# Minibinder design against the Bacillus protease Prp

The target is the ribosomal processing cysteine protease Prp from Bacillus.

Target sequence: MIEINITRASNQLLKSVTISGHAEYDEPGKDIVCAGVSAVTFGAANAVEELCGIALHVEQGKSGFLRFVIPTGMDGDKLEKTHFLMEGMLVSLKTIEESYSDFIKITTN

Starting binder sequence: SVEKEALAFYAKKMKEYAESDGGSLESNLKVLTEIIDYLADLKKNASDDDKKKLDKFETAVKAMAEAIKALIEASQ

The two are predicted to dock like this:
């Protein structure tokens, strides 16, 4: 199962996204659920870096671990763009979870 | 700015999608495709610098759409 953990600030802005585990829908290297989650998350992260000119703090560790931390202290323009991209990412991840609920779980802390 | 307009449209469409009963992969692909079409339209009259920014955003949304499309095909 892929576990996606979301944290939000008190103002409801997204602070971090932690993705861990494996879907185990298919064999490693063939798992379309893992590939779909990775493409959606890296697509959104790349868009933030390219459009907003910020470097997300990305932690990539052992197999099946990925963490994004949204920086604090961004100006209002960068913050708004980052917010739009990250919320859109979450909408797509939730859609994948609805279709592959045995393989993905999203939790907001 | 043009990237702000593009992001606002993206956010609007994703919010409308999330609030609808259509939480399916097919509906998500349809919304992402509408966003891609909107970005292509914005580029028609954009400056060269704005086109570069919109190209990057379009590439990211296309990658998301391709992922959703592959998941639809796997579920059939």
């Amino acid at each position: 199962m892929i576990e996606i953990n979301i944290t939000r600030a008190s103002n409801q802005l997204l602070k971090s996204v932690t993705i861990s585990g494996h879907a185990e829908y298919d064999e490693p290297g063939k798992d379309i659920v893992c590939a779909g989650v990775s493409a959606v998350t890296f697509g959104a992260a790349n868009a933030v870096e390219e459009l907003c000119g910020i470097a997300l703090h990305v932690e990539q560790g052992k197999s099946g671990f990925l963490r994004f931390v949204i920086p604090t202290g961004m100006d209002g323009d960068k913050l708004e763009k980052t917010h739009f991209l990250m919320e859109g990412m979450l909408v797509s991840l939730k859609t994948i979870e609805e279709s592959y609920s045995d393989f993905i779980k999203i939790t907001t802390n | 700015s043009v990237e702000k307009e593009a992001l606002a449209f993206y956010a609007k469409k994703m919010k409308e999608y999330a609030e609808s009963d259509g939480g399916s992969l097919e509906s998500n692909l349809k919304v992402l495709t509408e966003i891609i079409d909107y970005l292509a339209d914005l580029k028609k009259n954009a400056s060269d610098d704005d086109k570069k920014k919109l190209d990057k955003f379009e590439t990211a949304v296309k990658a998301m759409a391709e992922a959703i499309k592959a998941l639809i095909e796997a579920s059939q």

All structures and binding effects described here are computed, not measured.

Round 1. The binder receives p.Phe57Tyr and p.Met64Lys, both in helix 3. Phe57 rests against target Leu51 and Leu85, and Met64 against target Ala44. By the model's reckoning, the variant binds more weakly than the starting design, which remains the baseline. No reliable binding mode emerges. A hydroxyl and a charge may suit these nonpolar partners poorly, but their effects cannot be separated.

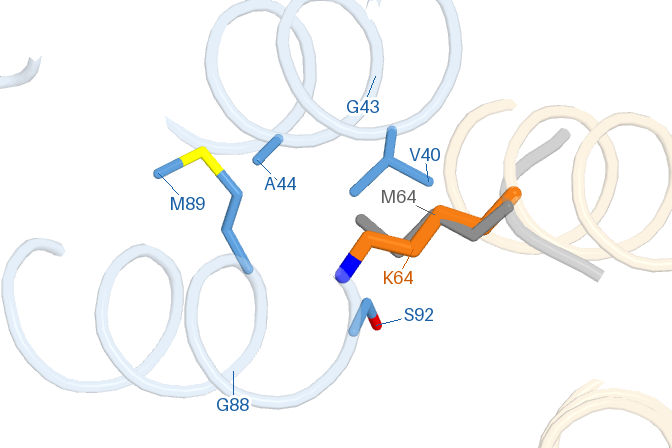
The p.Met64Lys change, with the old side chain in gray, the new one in orange and target residues including Gly43, Ala44 and Met89 in blue. Only one of the repeated predictions is pictured each time, with dashes for its possible hydrogen bonds; the text follows the consensus of the predictions, so the two can differ.

Round 2. Helix 1 takes p.Glu3Phe and p.Ala8Met. Binder Glu3 lies against target Lys81 and forms a salt bridge with it, while Ala8 grazes target Phe84. Predicted affinity falls, and the variant's placement is uncertain. Losing the charge pair is a plausible cause, although Met8 could also contribute.

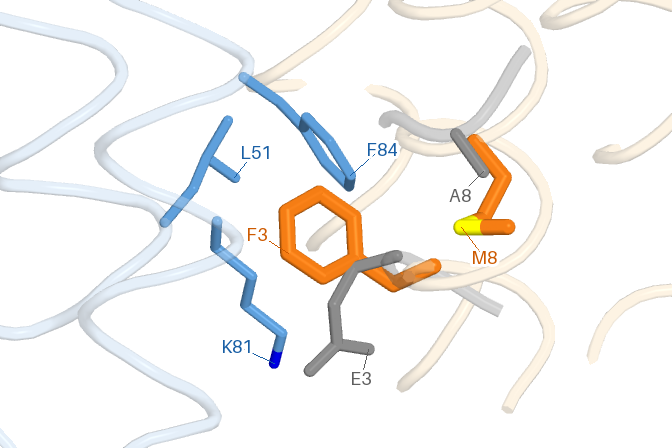
The p.Glu3Phe and p.Ala8Met changes with target Leu51, Lys81 and Phe84.

Round 3. The change p.Ile68Val shortens a helix 3 residue that touches target Ile96. In the prediction, it underperforms the baseline. The new contacts are unresolved, but valine, one carbon smaller, probably fills this hydrophobic contact less well.

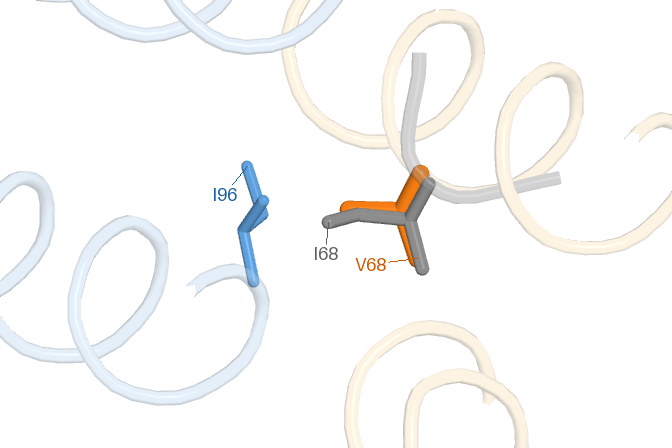
The p.Ile68Val change beside target Ile96.

Round 4. In helix 2, p.Leu25Ile replaces a leucine lying against target Thr95, Ile96 and Ser99. The model rates the variant a weaker binder than the baseline and cannot place it with confidence. Both side chains are nonpolar and equal in size, so shape is the likely issue: isoleucine branches closer to the backbone.

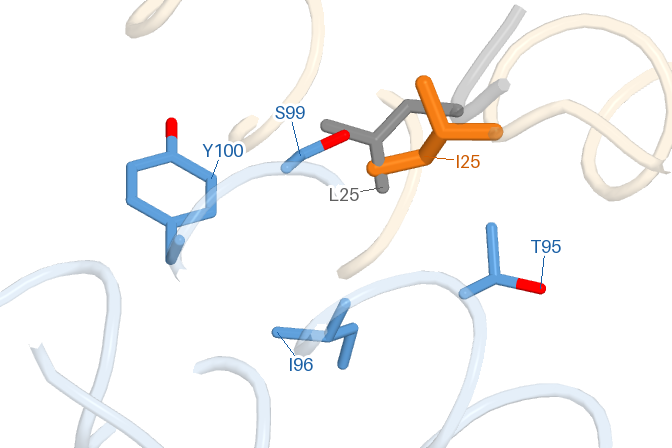
The p.Leu25Ile change with target Thr95, Ile96, Ser99 and Tyr100.

Round 5. The change p.Ala8Arg lengthens the helix 1 residue that only brushes target Phe84. The result is a gain in predicted affinity, and Arg8 enters the baseline. It packs against Phe84, probably because its long aliphatic stem covers more of the ring while its charged tip can stay exposed.

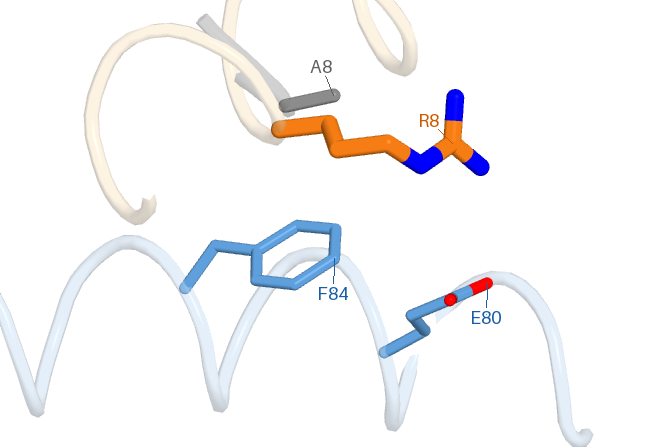
The p.Ala8Arg change with target Glu80 and Phe84.

Round 6. This round pairs p.Leu7Glu in helix 1 with p.Ala67Phe in helix 3. Binder Leu7 sits among target Leu51, Lys81, Phe84 and Leu85, and Ala67 lightly contacts target Gly36, Ala39 and Val40. The pair is computed to underperform the baseline by a wide margin, with no dependable bound structure. A charge in a largely hydrophobic patch, a bulky ring close to a target helix, or both could be responsible.

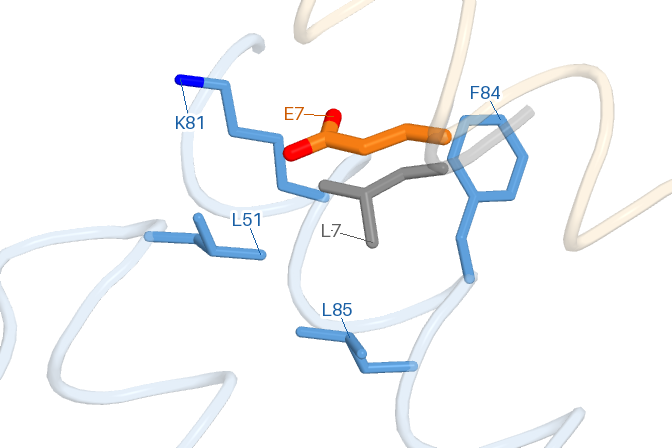
The p.Leu7Glu change, overlaid on the baseline pose, with target Leu51, Lys81, Phe84 and Leu85.

Round 7. The changes are p.Arg8His, at the helix 1 contact with target Phe84, and p.Ala67Asn, where helix 3 skims target Gly36, Ala39 and Val40. Modelled binding is far weaker than the baseline's, and the geometry is undetermined. Histidine may lack arginine's reach, and asparagine may be too large or polar for its site, but neither is tested alone.

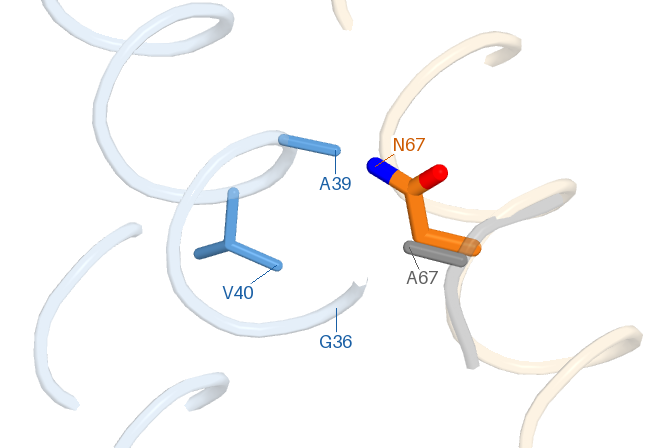
The p.Ala67Asn change with target Gly36, Ala39 and Val40.

Round 8. The change p.Met14Gly removes a helix 1 side chain that covers target Gly88 and Val91. A large loss of predicted affinity follows, and no credible complex is obtained. Glycine probably leaves a gap over Gly88, which has no side chain of its own, and may also destabilize the binder helix.

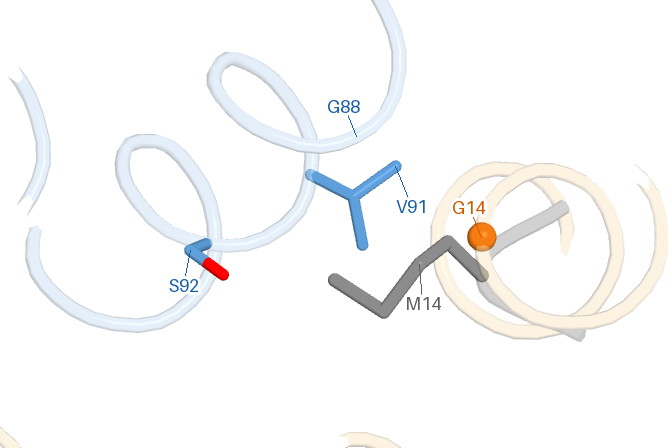
The p.Met14Gly change, overlaid on the baseline pose, with target Gly88, Val91 and Ser92.

Round 9. Helix 1 receives p.Tyr10Phe. In the baseline, Tyr10 contacts target Phe84, Leu85 and Gly88 and hydrogen-bonds to the backbone of target Met89. The variant falls far short of the baseline in the prediction, and its contacts cannot be assigned. Only the hydroxyl is removed, which suggests that its hydrogen bond is an important anchor.

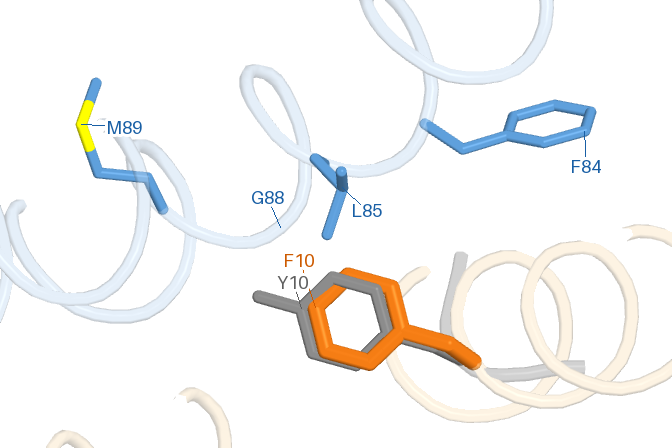
The p.Tyr10Phe change with target Phe84, Leu85, Gly88 and Met89.

Round 10. Here p.Tyr10Phe is combined with p.Leu32Thr in helix 2. Binder Tyr10 has the contacts just described, whereas Leu32 has no consistent partner on the target. The model again finds a much weaker binder than the baseline, without a settled orientation. Thr32 does not rescue the variant, and the missing hydroxyl may be explanation enough.

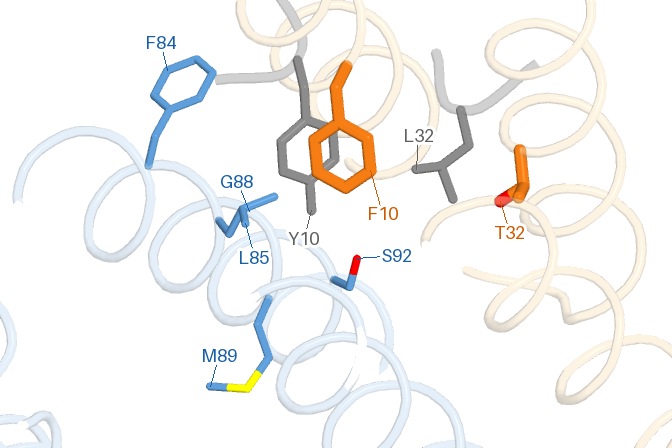
The p.Tyr10Phe and p.Leu32Thr changes with target Phe84, Leu85, Gly88, Met89 and Ser92.

Round 11. In helix 2, p.Asn28Phe replaces a residue that hydrogen-bonds to target Ser92 and touches Thr95. Predicted affinity drops. The ring lies against target Val91, Ser92 and Thr95, but the hydrogen bond is gone. Elsewhere, binder Leu7 loses target Phe84, binder Tyr10 its bond to target Met89, and binder Met64 its contact with target Ala44. The added bulk appears to shift the wider interface.

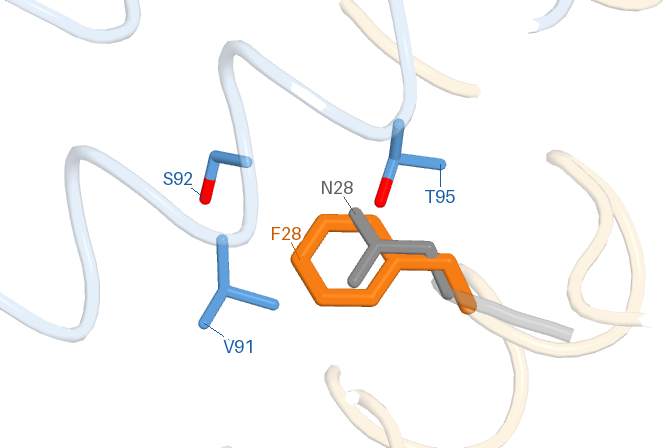
The p.Asn28Phe change with target Val91, Ser92 and Thr95.

Round 12. Helix 1 takes p.Lys4Arg and p.Leu7Val. Binder Lys4 forms salt bridges with target Asp77 and Glu80 and leans on Glu80 and Lys81; binder Leu7 contacts target Leu51, Lys81, Phe84 and Leu85. The pair is predicted to outperform the baseline by a wide margin, and both changes are carried forward. Arg4 keeps only the Asp77 bridge, and Val7 retains all of leucine's partners except Leu51. Binder Phe57 now reaches target Ala47, while binder Glu3 loses its bridge to Lys81 and binder Tyr10 its contact with Phe84. These contacts do not readily explain the gain. The helices may seat better, but neither change can be credited alone.

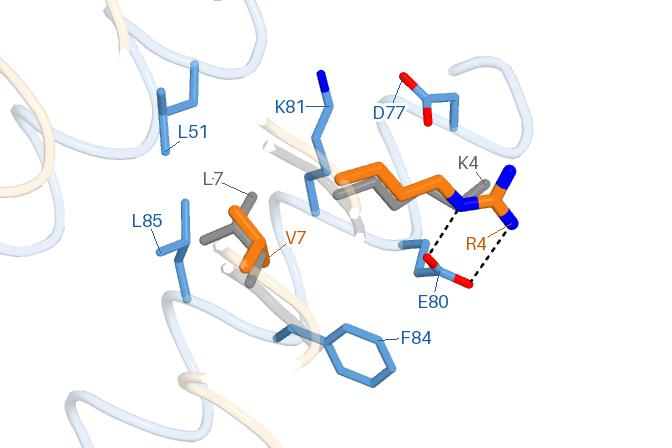
The p.Lys4Arg and p.Leu7Val changes with target Leu51, Asp77, Glu80, Lys81, Phe84 and Leu85.

Round 13. The change p.Val7Ala trims the helix 1 residue facing target Lys81, Phe84 and Leu85. By the model's estimate, binding is far weaker than the baseline's, and no clear docking arrangement results. A methyl group is probably too small to fill this patch.

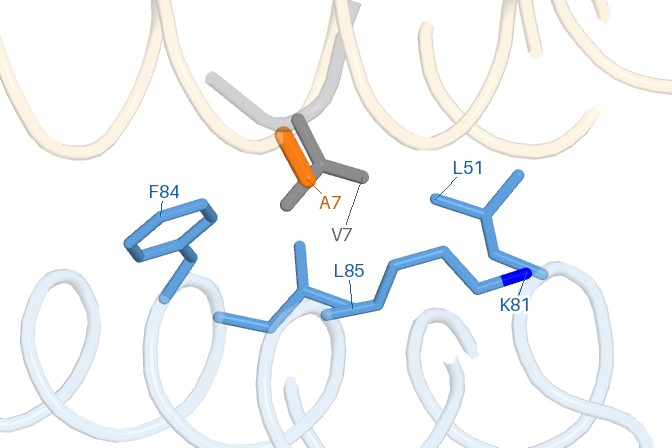
The p.Val7Ala change with target Leu51, Lys81, Phe84 and Leu85.

Round 14. The change p.Tyr10Glu replaces the helix 1 ring that now touches target Leu85 and Gly88 and bonds to the Met89 backbone. The predicted loss of affinity is large, and the new contacts are uncertain. Charged glutamate cannot donate a hydrogen bond as tyrosine does, and it is probably costly to bury here.

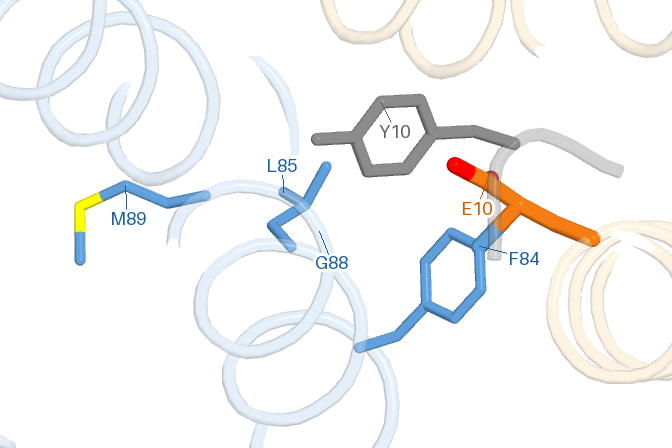
The p.Tyr10Glu change with target Phe84, Leu85, Gly88 and Met89.

Round 15. In helix 1, p.Ala11Asn alters a residue set against target Phe84. The variant is computed to trail the baseline by far and has no trustworthy pose. The space beside the ring likely suits a methyl group better than a larger, polar amide.

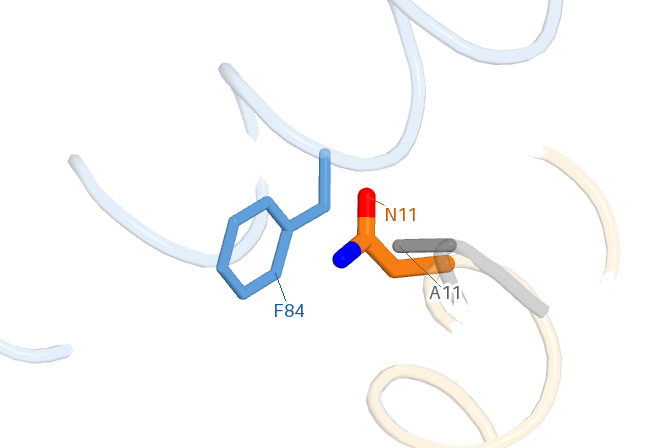
The p.Ala11Asn change beside target Phe84.

Round 16. The change p.Tyr17His affects a helix 1 residue that contacts target Val91 and Thr95 and hydrogen-bonds to the latter. The model judges the variant a much stronger binder, and it becomes the baseline. His17 keeps the hydrogen bond without the packing. Binder Met14 gains contact with target Ser92, while binder Ala74 loses its backbone hydrogen bond to target Tyr25. The smaller ring may let helix 1 settle closer, though the contacts do not account for so large an effect.

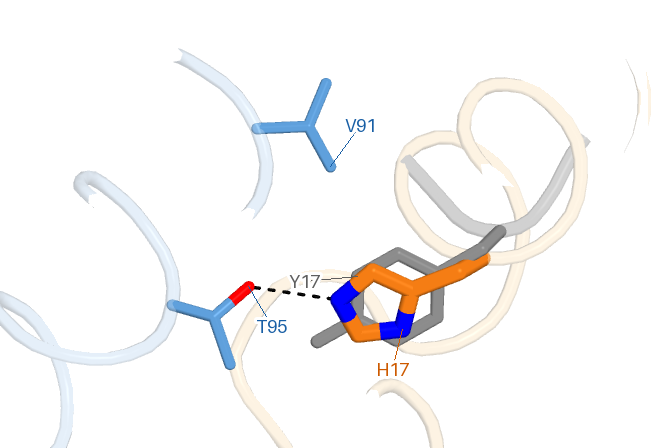
The p.Tyr17His change with target Val91 and Thr95.

The best design overall carries p.Lys4Arg, p.Leu7Val, p.Ala8Arg and p.Tyr17His. It is predicted to bind far better than the starting design, and its interface is modelled with confidence.

Final binder sequence: SVEREAVRFYAKKMKEHAESDGGSLESNLKVLTEIIDYLADLKKNASDDDKKKLDKFETAVKAMAEAIKALIEASQ

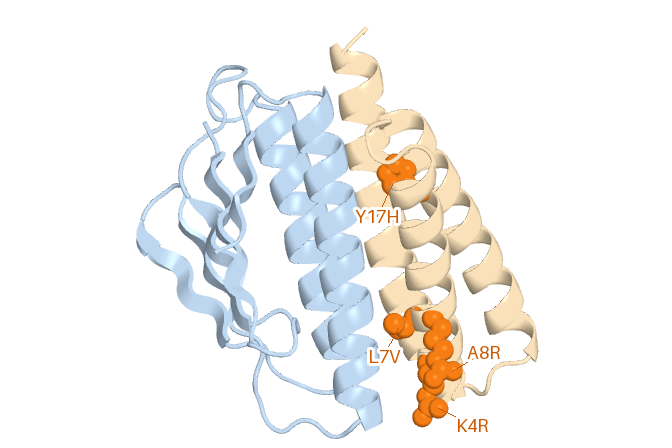
The final complex, with the target in pale blue, the binder in pale orange and side chains that differ from the start as orange spheres.

The predictions favor a binder whose helix 1 fits closely along the target helix spanning Asp77 to Thr95. Around target Phe84, they favor a medium nonpolar residue at binder position 7 (valine, tested together with Arg4), a small alanine at 11 and a long arginine at 8. In the final model, binder Arg4 and Arg8 form salt bridges with target Asp77 and Glu80, respectively. Further along, the preferred binder residues are Tyr10, with its hydroxyl bonded to the target Met89 backbone, Met14 over target Gly88, and a compact hydrogen-bonding histidine at 17 facing target Thr95.

On the binder's other helices, the predictions favor leucine at 25, asparagine at 28 to bond with target Ser92, and isoleucine at 68 against target Ile96. Nonpolar Phe57 and Met64 are supported only as a pair. Binder Lys56 pairs with target Glu50, and binder Leu71 lies among target Ile32, Val33, Ile96 and Tyr100, but neither is varied. The predictions argue against removing the Tyr10 hydroxyl, trimming position 7 to alanine, shrinking 14 or 68, and placing a bulky ring at 28. They also disfavor charged or amide groups against the target's nonpolar patches, most directly at binder positions 10 and 11.